# Reading an antibody interface on a liverwort leucine-rich repeat protein

The starting design is an antibody Fv whose heavy chain (HC) and light chain (LC) sit across the surface loops of a *Marchantia polymorpha* target, the leucine-rich repeat-containing N-terminal plant-type domain-containing protein. Every structure and outcome here is computed, and none is confirmed by experiment.

Target sequence: MNQAKATWICALLLMWSFTGSATQNQTVGEEEQALLNQKEKLNDYFGNLISWTTAAGLSACQWFHIGCSNGSVTNITLGGRQLSGSLACDLGRLRSLQRLEMQDNSITEEIPWALGMATRLQHVNLSNNWLTGGIPHSLSKLPHLRSIDLSNNNLTGIAPKFRKGVYVNVAGNPLLRSC

Starting design: VH: QVQLQQSDAELVKPGASVKISCKASGYTLTNSFFHWAKQKPEQGLEWIGYINLRNGRTKYNEKFKGKATLTADKSSSTAYMQLNSLTSEDSAVYFCKRDQSPHWGQGTTLTVSS VL: DIQMTQSPASLSVSVGETVTITCRASENIDNVLAWYQQKQGKSPQLLVYAASKLADGVPSRFSGSGSGTQYSLKINSLQSEDFGSYYCQHPYLNRDTFGGGTRLEIK

In silico complex, binder last:
């Protein structure tokens, strides 16, 4: 039920990305909007995300915890930042994203299927949270993935088979089964 | 709204062990990390470590490895810290604090005297 | 590991004076810094978070500033109820790091 609703919402957001691709200013602001939508789904008592704003002409590459290459967002590093809330499917709109680190927080709900649309992902660390639901098979299809750590969550279902050579850690999910 | 209630002050002899509790009340407590800190009289705060109340995972300040053991009882929403092989250097007030919150427990005073 | 160095260790001042306490981090902490006030026999109370944001109910004579590795807490027009100890903290799950504290004594 929750996965079906999240998949529908994420599909709509991805379709909006396609319809906006004709404008250069929309393309420049796309990563900011995706990250601001992620910020909206997080509870951030200590202000780790305060710099995530477009005020005064700031762009995502100037935001704390955001790394860039050639003006595009490549890194999110929010490990251990005392965050709660949930992951936004908008993370899948970050076309250049290579490293997603949000381990050691109190993040809940499911991993969005749309995260697998960030096809440049190489490293994913979502360990030590309270993530639920299944591991989306879209993550097992990521062509550049080198490591994924989903350990110590509340994931369920059957873990998908990842490509040979990918480091996978799914330990510490009591209801998760392997093939 | 979360409240943190720590156990009462302890007076113990050197060489003994003591177990200090921190009971959390509120509805989302199993989604939290709980930190412990030590404060000697008229001195600063030292971070001891944390425990994840949901799964029991811990991390310690290296200075306190072997001295402190953090445990939790998920069903009672209670974090525990056991201090071993007590000496006068362990006399202090010990605080617990929930992650994602500015609120601290009231402190537990430990006095180690012969 | 991130080290927080706080200065001065103690300060004796009169009511009405302006006080500045500093906190230096061993590496960039991206404005993730809190200031606490602790009165004797009490638990710490939050004054400032995110380096410069006042917690609810904190008087406007308190202000925080800084970025990168250098941060300050300023108390304008010191009041008699402001005596006590002050701590900076980098609240980070893998290691919470406190400054050494500043004891503020009212002369």

Numbering is sequential along each chain, and binder residues carry HC or LC. The light chain covers target Y45, F46 and F64 and lays CDR-L3 along target G80 to Q82. The heavy chain reaches target Q82, S106, N128 and W130. Each round edits the reference, the best design so far, and is compared with it.

## CDR-L3 and target R81

Round 1. Quick sanity check on LC H90Y: gain, loss, or wash?

Prediction: gain. The histidine only grazes target R81, whereas tyrosine hydrogen-bonds to it, probably thanks to its longer reach. Although HC R57 loses its hydrogen bond to target N128, the edit joins the reference.

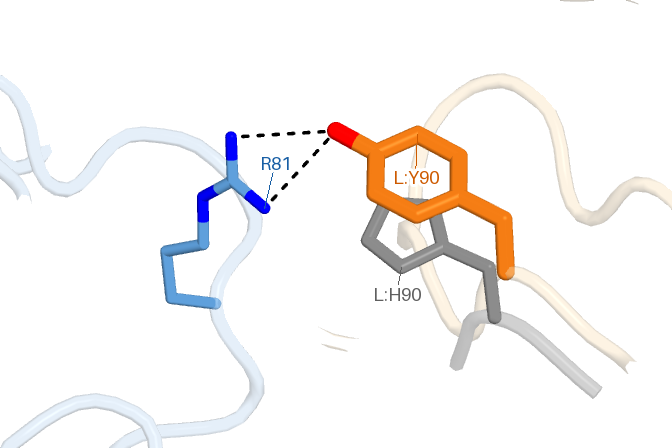
LC H90Y beside target R81, with the old side chain gray, the new one orange and the target blue. Each close-up shows one of several predicted models, with close polar atoms joined by dashes; some don't hold up in repeat predictions, and the text doesn't count them.

Round 2. What's the modelled binding verdict on LC Y92D?

Prediction: favorable, with stronger binding. Tyrosine rests against target G80 and R81, while aspartate forms a salt bridge with R81, suggesting that a polar bond is worth more here than bulk. HC Y50 also gains a hydrogen bond to target N128, and HC N52 meets target W130. The edit is kept.

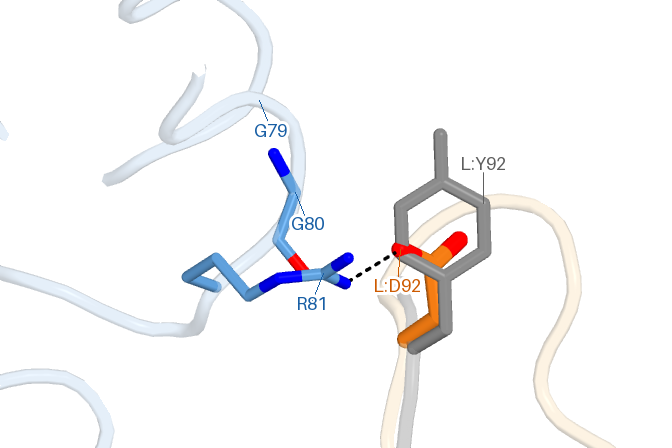
LC Y92D with target G79, G80 and R81.

## The heavy-chain loops

Round 3. For HC S32R, in which direction, if any, does computed binding move?

Prediction: no real change. Serine and arginine both merely brush target W130, so the added length and charge find no evident partner. The reference stands.

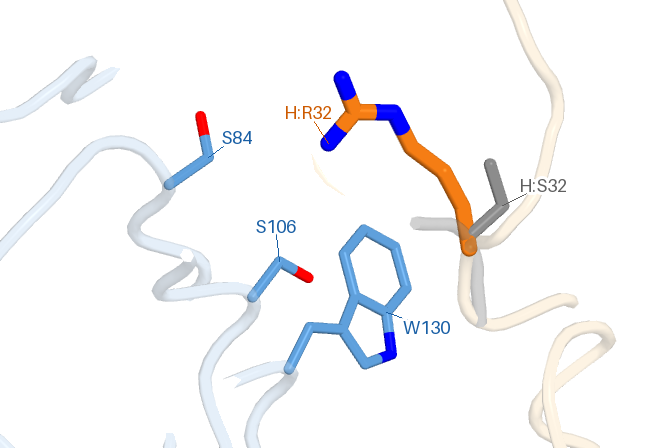
HC S32R with target S84, S106 and W130.

Round 4. Up, down, or flat: how does HC D99S affect predicted binding?

Prediction: down. Aspartate lies against target Q82, which the shorter serine hardly reaches. Neighboring HC Q100 trades its hydrogen bond to target S84 for one to the target L83 backbone, and HC Y50 loses its bond to target N128. Aspartate stays.

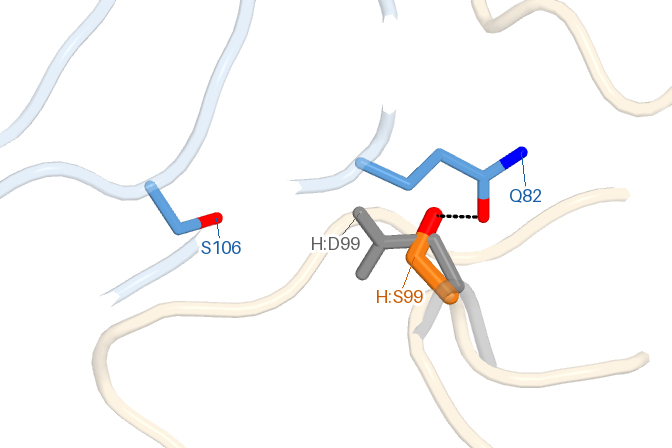
HC D99S with target Q82 and S106.

Round 5. Suppose HC D99N is introduced. What happens to binding?

Prediction: it probably weakens greatly. Asparagine preserves the contact with target Q82, yet HC Q100 loses hydrogen bonds to target S84 and S106 while gaining one to the Q82 backbone. The HC Y50 bond goes too. Since asparagine is about the size of aspartate, the carboxylate itself may help position this loop. The edit is dropped.

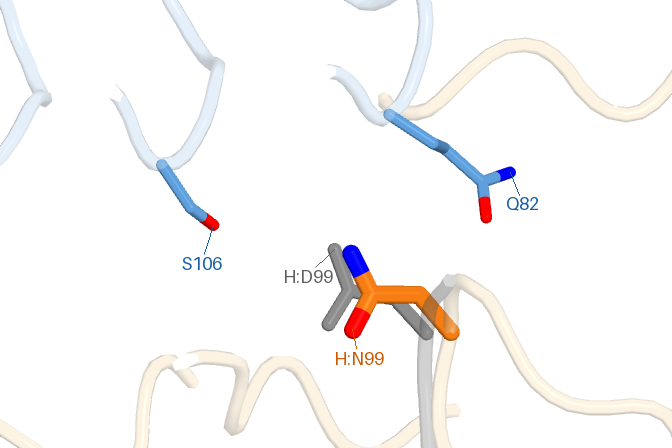
HC D99N with target Q82 and S106.

Round 6. A quick check on HC R54K: gain, loss, or wash?

Prediction: wash. Either long, positive side chain can lean on the ring of target W130. The bond from HC Y50 to target N128 disappears again, so that loss alone is unlikely to explain the HC D99 results. Arginine remains.

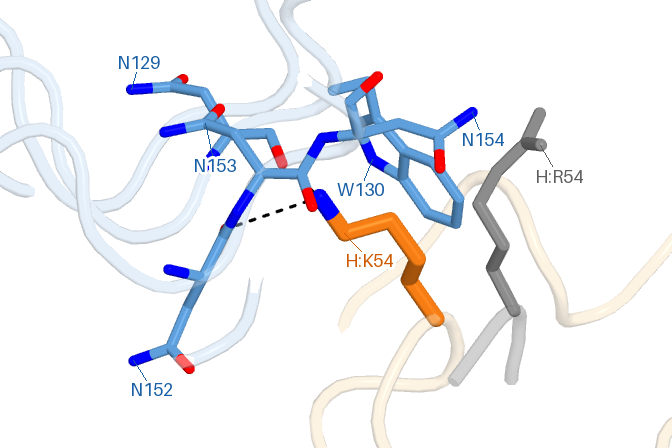
HC R54K with target N129, W130 and N152 to N154.

Round 7. What's the computed binding verdict on HC P102E?

Prediction: indifferent. Proline sits against target Y45, and glutamate keeps that contact while adding backbone and side-chain hydrogen bonds. The contacts do not explain why this brings no benefit. The reference is unchanged.

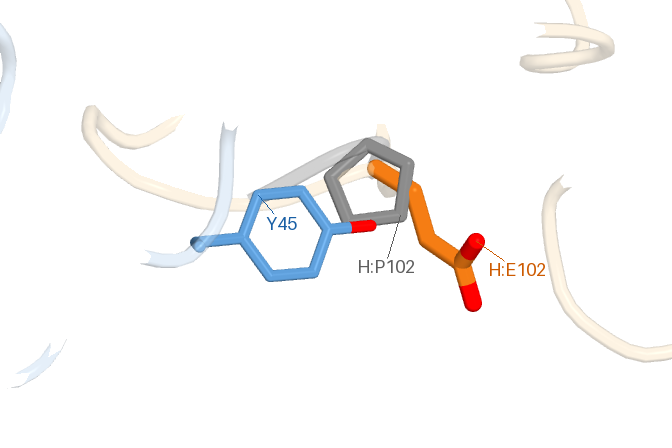
HC P102E with target Y45.

## Around target G79 to Q82 and Y45

Round 8. For LC Y90S, which way, if any, does modelled binding shift?

Prediction: sharply downward. Tyrosine both touches and hydrogen-bonds to target R81, but serine makes no lasting target contact. LC P91 loses its backbone bond to target Q82, and LC R95 ends up near the like charge of target R81. A hydroxyl apparently needs the ring's reach, and tyrosine stays.

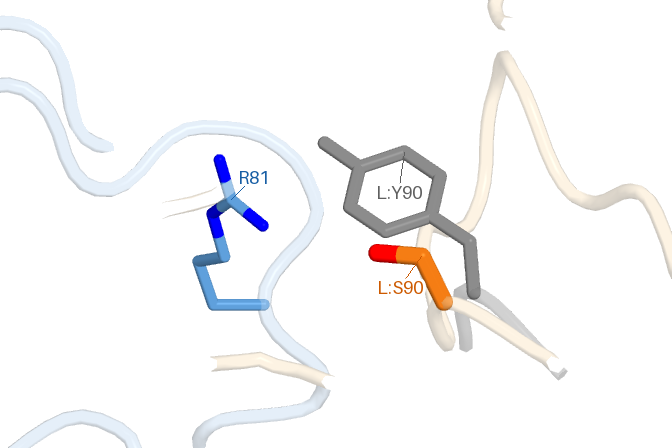
LC Y90S with target R81.

Round 9. Up, down, or flat: what does HC P102D + LC D92H do to predicted binding?

Prediction: up. HC D102 replaces proline's contact with a backbone hydrogen bond to target Y45. LC H92 gives up the salt bridge but nestles against target G80 and R81, hydrogen-bonds to the target G79 backbone, and bonds through its own backbone to target Q82. HC D99 also gains a hydrogen bond to that glutamine. Both edits enter the reference, and neither can take sole credit.

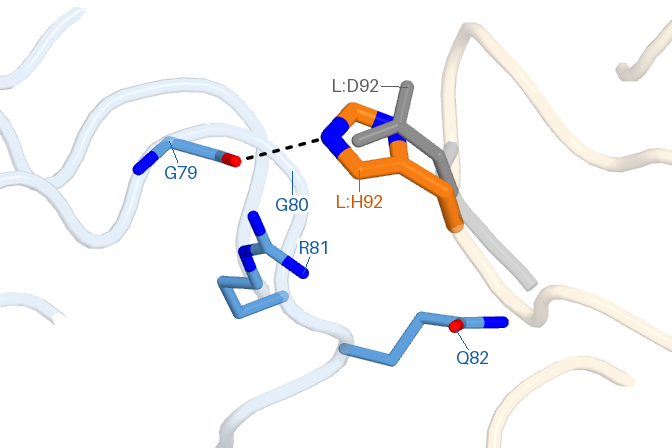
LC D92H with target G79 to Q82.

Round 10. Suppose LC L93M goes in. How does binding respond?

Prediction: probably very little. Both residues make the same backbone-to-backbone hydrogen bond with target G80 and touch target G80 and D104. Methionine also reaches target Q82, but HC D99 and LC H92 lose their bonds to it, perhaps cancelling any benefit. Leucine stays.

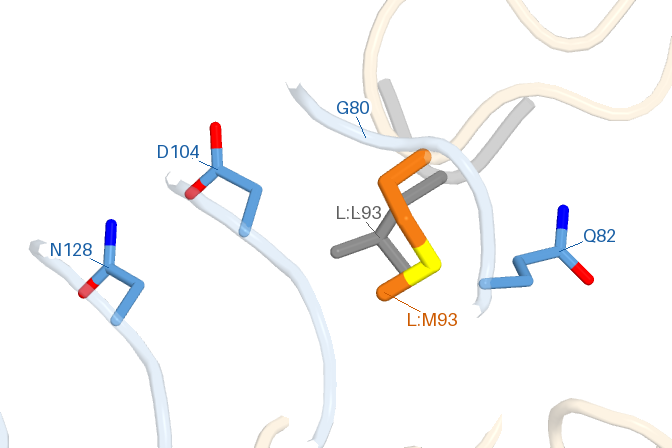
LC L93M with target G80, Q82, D104 and N128.

Round 11. Is LC H92Y a gain, a loss, or a wash?

Prediction: loss. Tyrosine still lies along target G80 and R81 but lacks histidine's hydrogen bonds to target G79 and Q82. HC F33 and HC N52 also leave target W130. As in round 2, this position seems to prefer a smaller side chain that makes a polar bond. Histidine is retained.

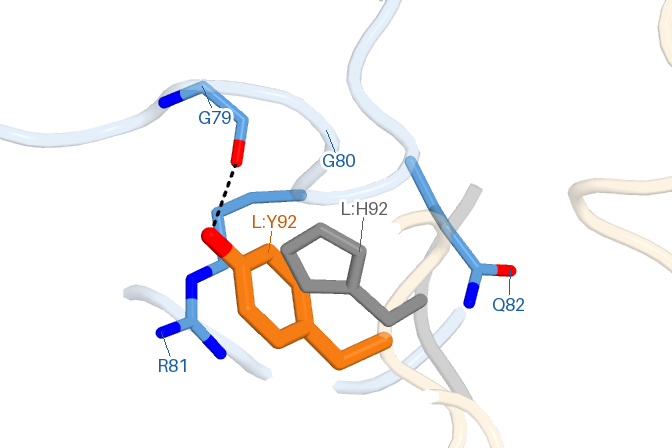
LC H92Y with target G79 to Q82.

## The flanks at target W130 and F46

Round 12. What's the expected binding verdict on HC F33N + HC R57T?

Prediction: unfavorable, with weaker binding. Phenylalanine covers target N128 and W130, whereas asparagine holds no stable contact. Arginine lies along target N128 and N152, which threonine only skims. Lost surface contact is a plausible cause, though each edit's share is unknown. Neither is kept.

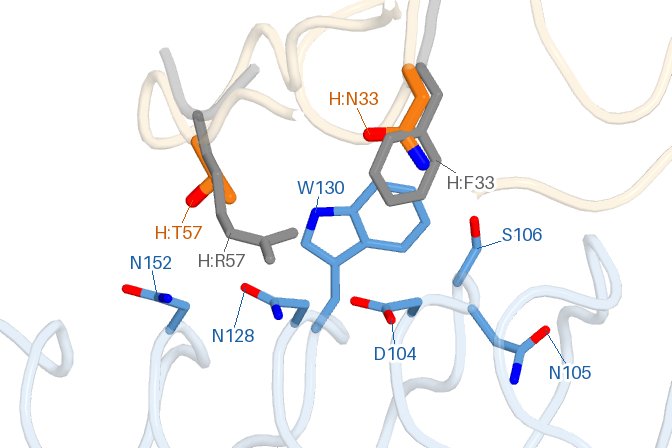
HC F33N + HC R57T with target residues including N128, W130 and N152.

Round 13. For LC D30V + LC V32L, what is the direction of any computed change in binding?

Prediction: steeply downward. LC V30 keeps the contact with target F64 and adds target H65, while LC L32 leaves target N48 for target F46 and R81. LC Y90 loses its hydrogen bond to R81, and HC D99 loses hold of target Q82. The larger leucine may crowd the site, but removing the aspartate could also matter. The pair is dropped.

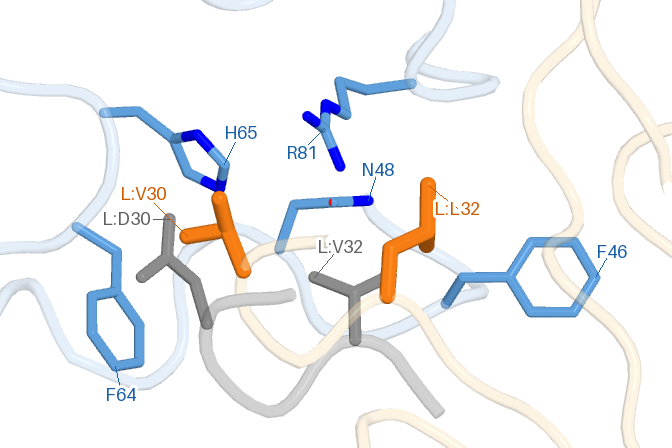
LC D30V + LC V32L with target F46, N48, F64, H65 and R81.

Round 14. Up, down, or flat: how does HC N55S + LC P91Y affect modelled binding?

Prediction: far down. HC residue 55 stays at the fringe near target N152. LC Y91 keeps proline's contact with target F46 and adds a hydrogen bond to its backbone. However, HC F33 and HC N52 part from target W130, and HC D102 loses its bond to target Y45. Replacing rigid proline with a bulky ring may shift how the Fv sits, though the edits are not tested separately. The reference holds.

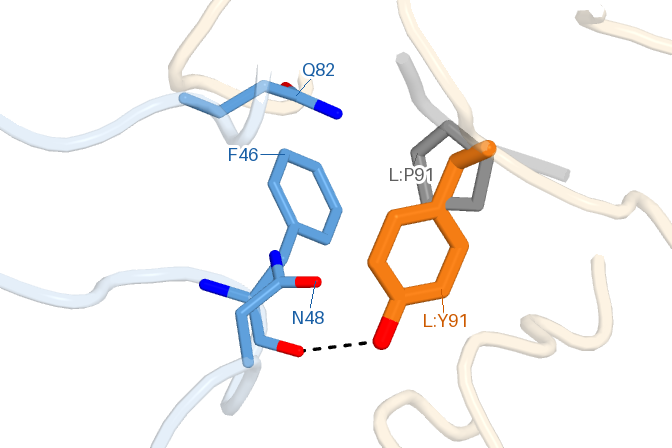
LC P91Y with target F46, N48 and Q82.

## The whole interface

The best design carries LC H90Y + LC Y92H + HC P102D relative to the start. It is predicted to bind far better, with a confidently modelled interface.

Final design: VH: QVQLQQSDAELVKPGASVKISCKASGYTLTNSFFHWAKQKPEQGLEWIGYINLRNGRTKYNEKFKGKATLTADKSSSTAYMQLNSLTSEDSAVYFCKRDQSDHWGQGTTLTVSS VL: DIQMTQSPASLSVSVGETVTITCRASENIDNVLAWYQQKQGKSPQLLVYAASKLADGVPSRFSGSGSGTQYSLKINSLQSEDFGSYYCQYPHLNRDTFGGGTRLEIK

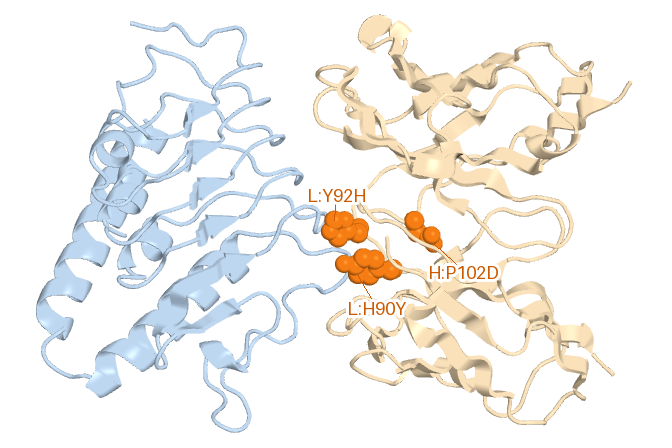
The final complex, with the target pale blue, the binder pale orange and side chains that differ from the start as orange spheres.

The predictions favor a binder that makes polar bonds along target G79 to Q82. That means tyrosine at LC 90 to reach target R81, histidine or aspartate over tyrosine at LC 92, and aspartate at HC 99 beside target Q82. The best combination pairs LC H92 with HC D102, whose backbone meets target Y45. HC 32, HC 54 and LC 93 tolerate the substitutions tried, without benefit.

On the evidence of paired edits, the predictions also favor keeping large side chains at HC 33 and HC 57 near target N128, and compact ones at LC 32 and LC 91. They argue against shortening LC 90, neutralizing HC 99, or adding bulk that wins local contacts at the cost of those to target R81, Q82 or W130.